Side chain by side chain: a minibinder against a Podarcis C-type lectin domain

The target is a C-type lectin domain-containing protein from Podarcis: MPMGRITFFHLSIWGFLIACSFLQGTEAYSCPQNWINFQRHCYSYRQTARNWNDAEADCQTFGQKSHLASILSEEEHRRIASAITAAYDIKGPIWIGLFRKKRAGKNVQWKWTDNAAFGYVHWGPGQPSNCKNNQHCVEMFGVDLMNWNDNYCNAENYYICKIPL

The starting design is a minibinder of 71 residues: MSTEDKKEIIKKIKEFKDKYGDEAEKRLLEFLKYYLKIASGGKGGLSPELLKYFFKDIEELKEKYEKKLKQ

This is the structural model for those sequences.
Amino acid sequence: MPMGRITFFHLSIWGFLIACSFLQGTEAYSCPQNWINFQRHCYSYRQTARNWNDAEADCQTFGQKSHLASILSEEEHRRIASAITAAYDIKGPIWIGLFRKKRAGKNVQWKWTDNAAFGYVHWGPGQPSNCKNNQHCVEMFGVDLMNWNDNYCNAENYYICKIPL
Amino acid sequence: MSTEDKKEIIKKIKEFKDKYGDEAEKRLLEFLKYYLKIASGGKGGLSPELLKYFFKDIEELKEKYEKKLKQ
């Protein structure tokens, strides 16, 4: 038995196994069908109208680290907005994971439900308004979804979930 | 918001309805109602900046409806 034939066959199997592992690993890191992918996250646009708290609860059903989407850069914002507007007709504003937390004796503080660092904002003109001091939850609005507004958390919107890979 | 701005809004809504129909008009009016709501701190209607965004939304909706008609 020529050793070269056995060696060549083992090298071919090794190359095939490495390729299969690479392809399986790539598939394991991909988003579900029809979900948006950006960096190491998947985003699901939810077309059921819910208040903000119920929307956050629904997003958490996808996993322990799954929440209403944080938007941490203009690049992430444009990727999410363009993907939604390209695939769907926008019917109104969309909930995101930004809210304000009131603390005893302190000013209002903006936070993401996933505890991501607060920094990037894209408020629409005249926003945040905090109208009647009860607009604590944040929505994207406009046909392009590029502007934020603070609104009453019990308003019902479609929403966007962010799921880590 | 000026009388000329109000006339322009009404004109654009009528043109939108005439071209794209009643459902398109309803959708555009829902965006207008939303813009008026987020301007609720002022009785004078849309600020110049909000009006600019509303007109941009009209143009983007036009492009979407035009694509649907050609498909």

The site consists mostly of loops and strands. The target's strands supply Glu139, Phe141, Asn147 and Asn149, while its loops supply Asp89 to Pro93, Pro125, and Gly142 to Asp144. The binder meets this mixed nonpolar and polar surface with its second and third helices.

None of these binders was made or assayed, and all structures and binding effects are predictions. Each mutant is compared with the reference, meaning the best design so far, which at first is the starting design.

Ile38Ala + Glu60Leu is predicted to bind more weakly. In the reference, binder Ile38 on helix 2 rests against target Phe141 and Asn149 and makes a backbone hydrogen bond to Gln127, while binder Glu60 on helix 3 lies against target Val143 and Asp144. The mutant cannot be placed reliably on the target, and this pair alone does not show which mutation is responsible.

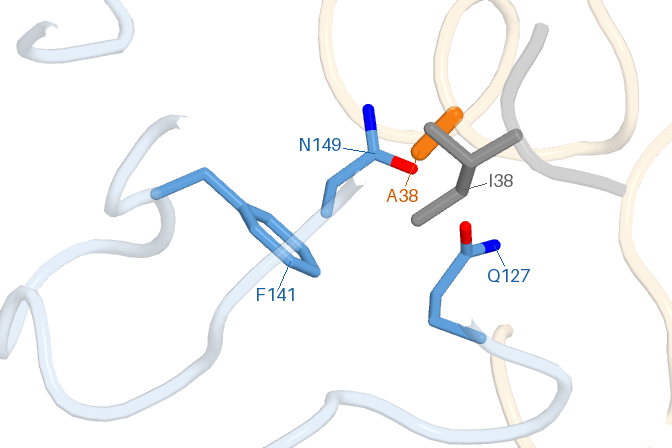
Ile38Ala, with the old side chain in gray, the new one in orange, and target Gln127, Phe141 and Asn149 in blue. Each close-up shows one of several predicted models, with close polar atoms joined by dashes; some don't hold up in repeat predictions, and the text doesn't count them.

Arg27Lys is also predicted to bind more weakly. Arg27, on binder helix 2, forms a salt bridge with target Asp89 and a hydrogen bond to the backbone of Ile90. The mutant's binding position is uncertain. Since lysine keeps the charge, the shape and hydrogen bonding of arginine's flat guanidinium group probably matter.

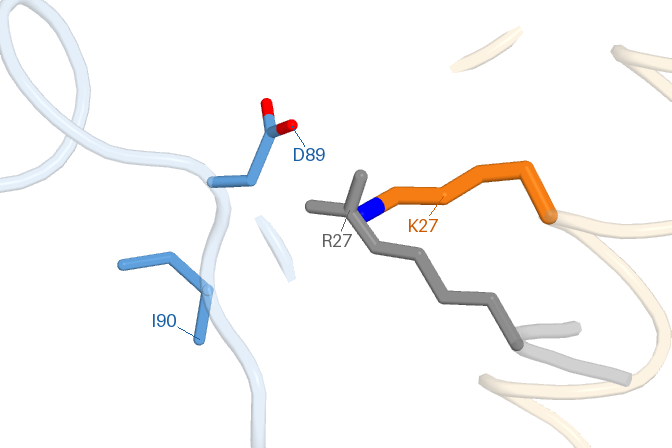
Arg27Lys with target Asp89 and Ile90.

With Tyr34Leu, predicted binding weakens. On helix 2, binder Tyr34 lies against target Pro93, Glu139 and Phe141 and hydrogen bonds to Glu139 and Asn149. No dependable arrangement emerges for the mutant, but leucine has neither the ring nor the hydroxyl that seem to suit this partly polar patch.

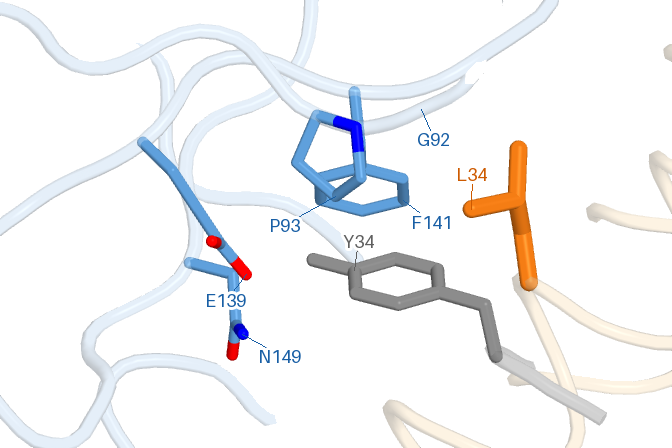
Tyr34Leu with target Gly92, Pro93, Glu139, Phe141 and Asn149.

Glu60Tyr leaves predicted binding about the same and is not kept. Tyrosine removes a negative charge near target Asp144 and still touches Val143. However, it gives up the packing against Asp144, and binder Phe31 and Asp57 lose contact with target Gly142. These losses may offset the relief of charge repulsion.

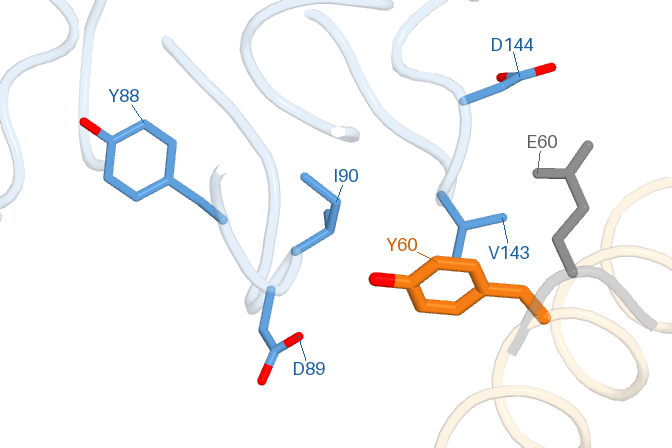
Glu60Tyr with target Tyr88, Asp89, Ile90, Val143 and Asp144.

Tyr53Gln is predicted to bind about as tightly as the reference, which stays in place. The binder's tyrosine, on helix 3, covers target Pro125 and Asn147, whereas glutamine hydrogen bonds to Asn147. Packing appears to be exchanged for a polar interaction of similar worth.

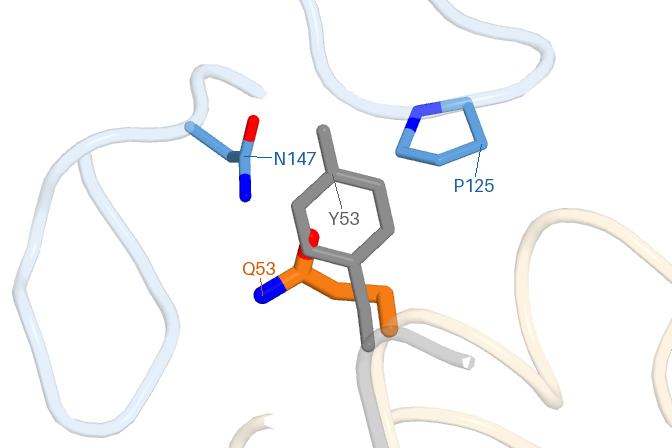
Tyr53Gln with target Pro125 and Asn147.

On its own, Ile38Ala is predicted to bind more weakly. The modelled complex is too uncertain to give new contacts, but a methyl group is unlikely to fill the space that isoleucine occupies against target Phe141 and Asn149. This mutation could therefore account for the earlier double mutant's result.

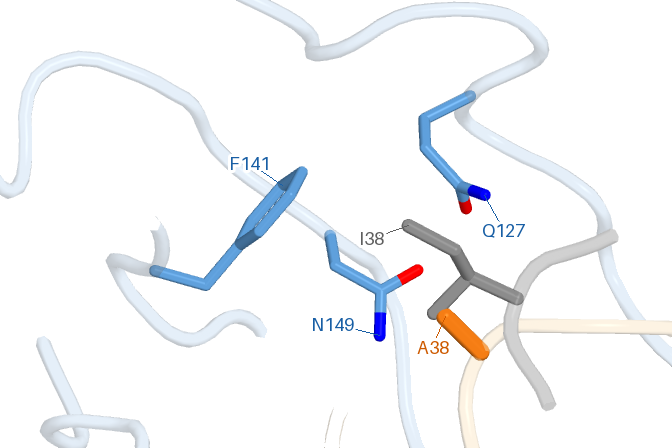
Ile38Ala with target Gln127, Phe141 and Asn149.

Weaker binding is likewise predicted for Leu50Pro. Binder Leu50 touches target Pro125 from helix 3, and the mutant has no trustworthy placement. Proline lacks the backbone amide hydrogen used in helical hydrogen bonds, so it may distort the helix as well as change the contact.

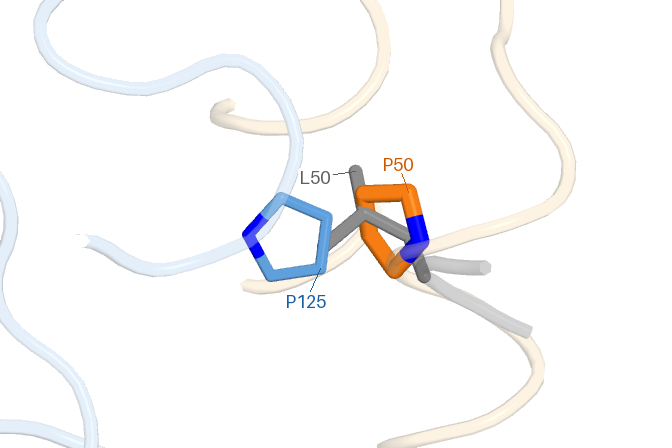
Leu50Pro, laid onto the earlier design's pose, with target Pro125.

Ser40Glu is predicted to bind more tightly and becomes the reference. The serine on binder helix 2 makes no consistent contact with the target, and glutamate only grazes target Ser129. The contacts do not explain the gain, although glutamate's greater preference for helices might contribute.

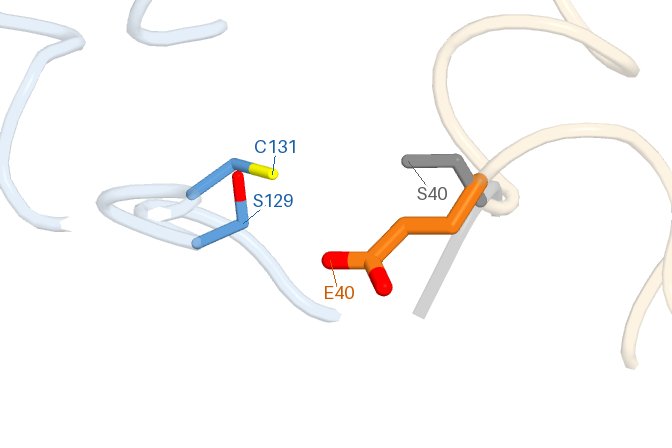
Ser40Glu with target Ser129 and Cys131.

Arg27Lys, repeated with Glu40 present, is again predicted to bind more weakly. The reference arginine still engages target Asp89 and the Ile90 backbone, while the lysine mutant again cannot be positioned with confidence. Positive charge alone seems insufficient in either background.

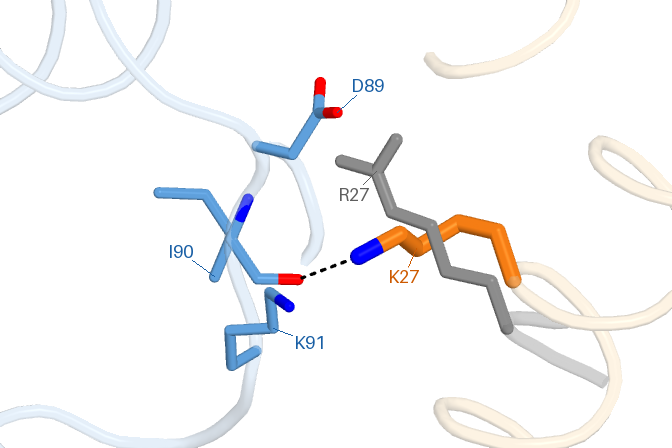
Arg27Lys with target Asp89, Ile90 and Lys91.

Glu60Leu, this time with Ile38 intact, is predicted to bind far more tightly and is carried forward. Glutamate touches target Val143 but holds its charge near Asp144, whereas leucine fits against both without repulsion. Tyrosine also removed the charge and brought no gain, so leucine's smaller aliphatic shape probably matters too. In the earlier pair, Ile38Ala apparently masked this benefit.

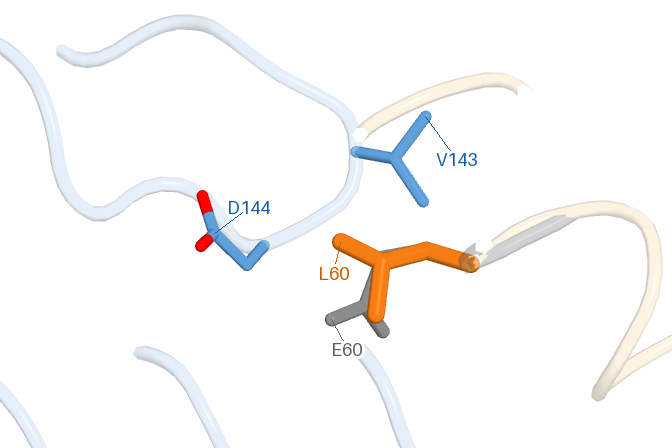
Glu60Leu with target Val143 and Asp144.

Glu40Met makes little difference to predicted binding, so Glu40 stays. In the current reference the glutamate has no persistent target contact, while methionine reaches target Ser129 and Cys131. Added contact does not necessarily improve a design.

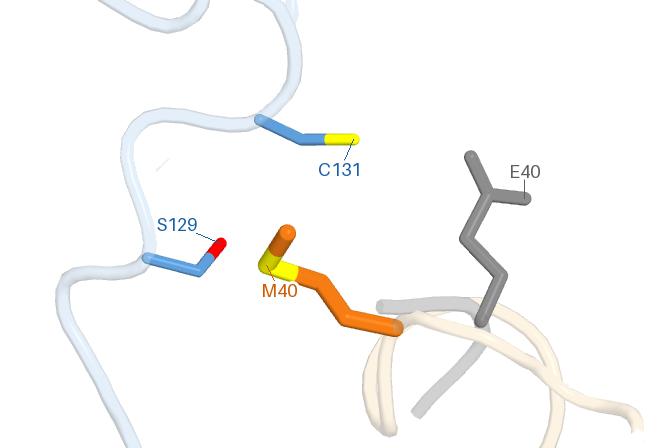
Glu40Met with target Ser129 and Cys131.

For Arg27His the prediction is tighter binding, and this mutant becomes the reference. Histidine gives up the salt bridge to target Asp89, keeps the hydrogen bond to the Ile90 backbone, and settles against Lys91. A compact, mostly neutral ring plausibly suits a position beside that positive target residue.

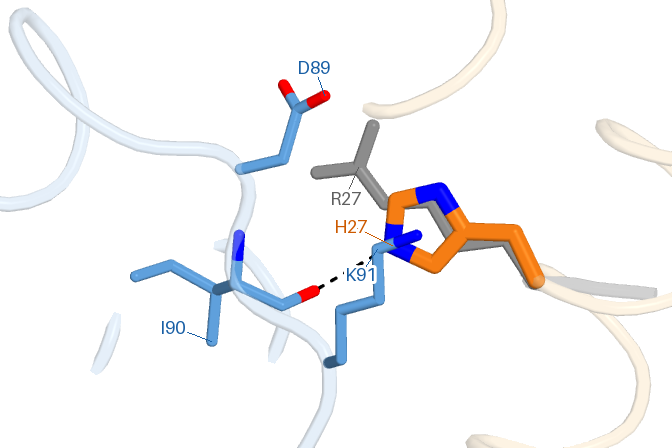
Arg27His with target Asp89, Ile90 and Lys91.

Tyr34Lys + Leu60Asn is predicted to bind far more weakly. Binder Lys34 touches target Gly92 and Pro93 but loses tyrosine's packing against Glu139 and Phe141 and its hydrogen bonds to Glu139 and Asn149. Binder Asn60 retains contact with target Val143 but not Asp144. Both mutations put a more polar group near nonpolar surface, and their shares of the loss cannot be separated.

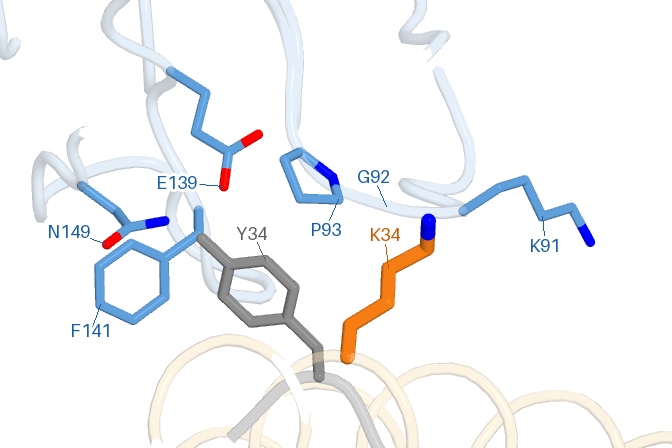
Tyr34Lys with target Lys91, Gly92, Pro93, Glu139, Phe141 and Asn149.

His27Lys causes a large drop in predicted binding. Lysine preserves the hydrogen bond to the backbone of target Ile90, but replaces histidine's packing against target Lys91 with a nearby positive charge. Repulsion is a likely cause, and the hydrogen bond does not appear to compensate.

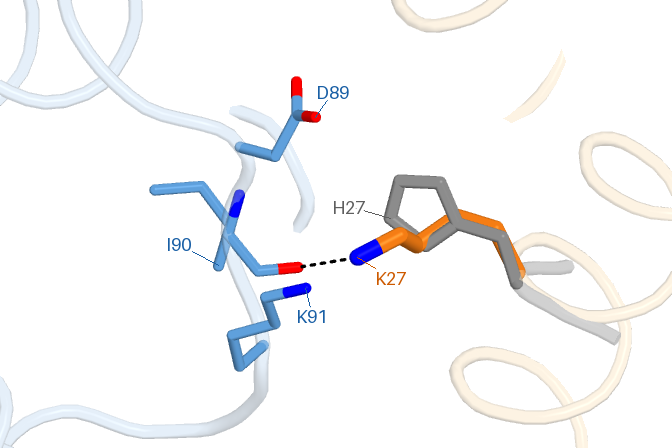
His27Lys with target Asp89, Ile90 and Lys91.

Predicted binding is essentially unchanged by Leu50Val, and leucine is retained. Both side chains touch target Pro125. Tolerance of the smaller valine supports the idea that proline's difficulty at this position lies in the backbone.

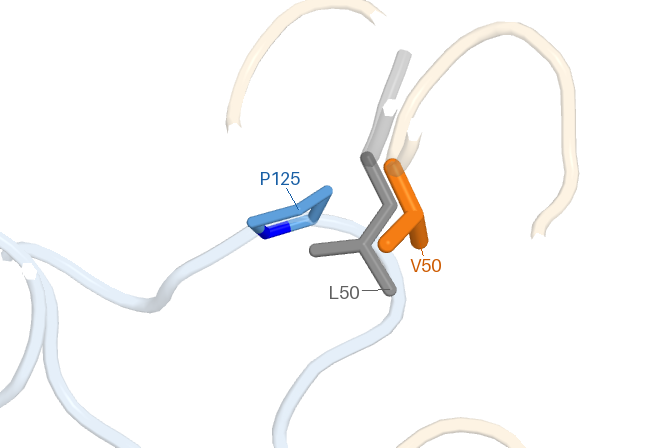
Leu50Val with target Pro125.

Tyr34Arg is predicted to bind far more weakly. Arginine keeps only the contact with target Pro93, losing the Phe141 packing and the hydrogen bonds to Glu139 and Asn149. It forms no salt bridge with Glu139 despite their opposite charges, which suggests that this patch depends on the geometry of the ring and its hydroxyl.

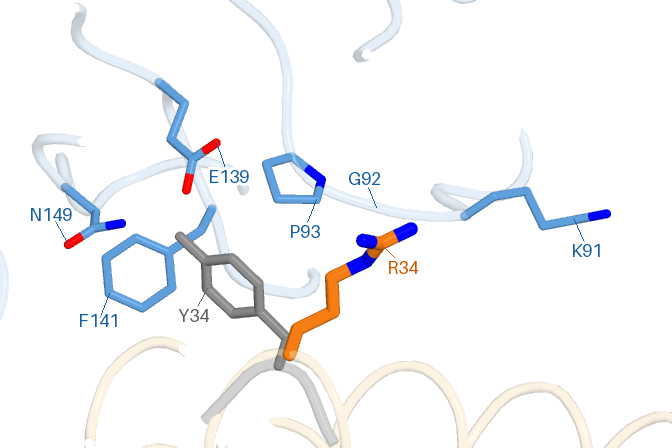
Tyr34Arg with target Lys91, Gly92, Pro93, Glu139, Phe141 and Asn149.

Phe31Trp + Gly41Lys is predicted to bind more tightly, and both mutations enter the reference. On helix 2, binder Phe31 touches target Ile90, Gly142 and Val143. Tryptophan keeps these contacts, extends to Lys91, Gly92 and Phe141, and hydrogen bonds to the Ile90 backbone. In a binder loop, Lys41 reaches target Cys131 where glycine had no lasting contact, and binder Glu30 also comes against target Lys91. The larger ring with its hydrogen bond donor is an attractive explanation, but neither mutation is examined alone.

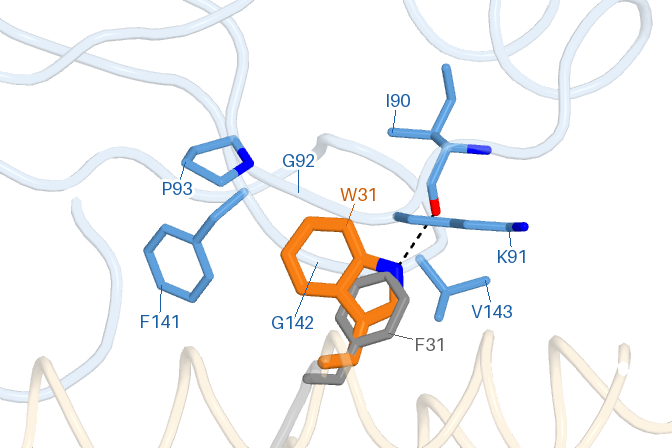
Phe31Trp with target Ile90, Lys91, Gly92, Pro93, Phe141, Gly142 and Val143.

His27Arg, which restores the starting residue, is predicted to bind more weakly, so histidine stays. Arginine regains the salt bridge with target Asp89 but loses histidine's packing against Ile90 and Lys91 and its hydrogen bond to the Ile90 backbone. Binder Lys64 also stops packing against target Asp89. Close fit to this loop again appears to be worth more than the charge pair.

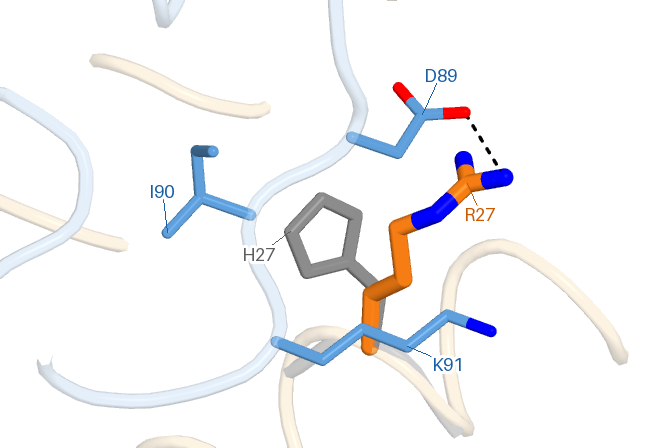
His27Arg with target Asp89, Ile90 and Lys91.

The best design of the series carries Arg27His + Phe31Trp + Ser40Glu + Gly41Lys + Glu60Leu. It is predicted to bind far more tightly than the starting design, and its interface is modelled with confidence.

Its sequence is: MSTEDKKEIIKKIKEFKDKYGDEAEKHLLEWLKYYLKIAEKGKGGLSPELLKYFFKDIELLKEKYEKKLKQ

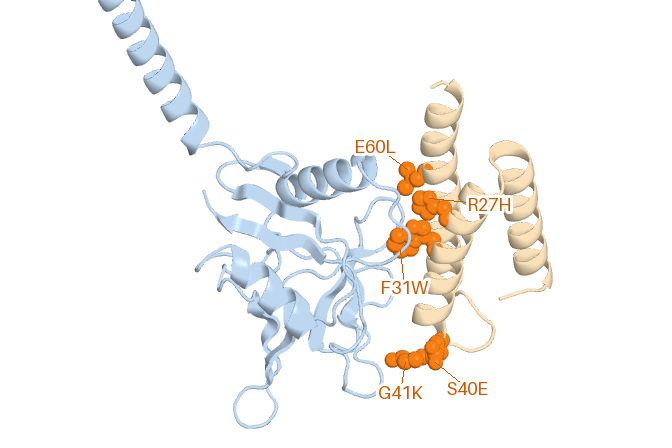
The whole final complex, with the target in pale blue, the binder in pale orange, and the side chains that differ from the start as orange spheres.

Against this target, the predictions favor a helix 2 that combines close packing with hydrogen bonds. Binder position 34 prefers tyrosine, which meets target Phe141 while bonding to Glu139 and Asn149, and position 38 prefers the bulk of isoleucine against the same phenylalanine. Histidine is the best residue tried at position 27, beside target Ile90 and Lys91. Binder Trp31 and Lys41 are favored as a pair, and Glu40 helps for reasons the contacts leave open.

On helix 3, the predictions favor leucine at position 60, a medium-sized nonpolar side chain against target Val143 and Asp144. The binder positions near target Pro125 are more tolerant, with 50 accepting leucine or valine and 53 accepting tyrosine or glutamine. The predictions argue against lysine at 27 and, less strongly, arginine there, and against leucine or a positive side chain at 34, alanine at 38, proline at 50, and a negative charge at 60.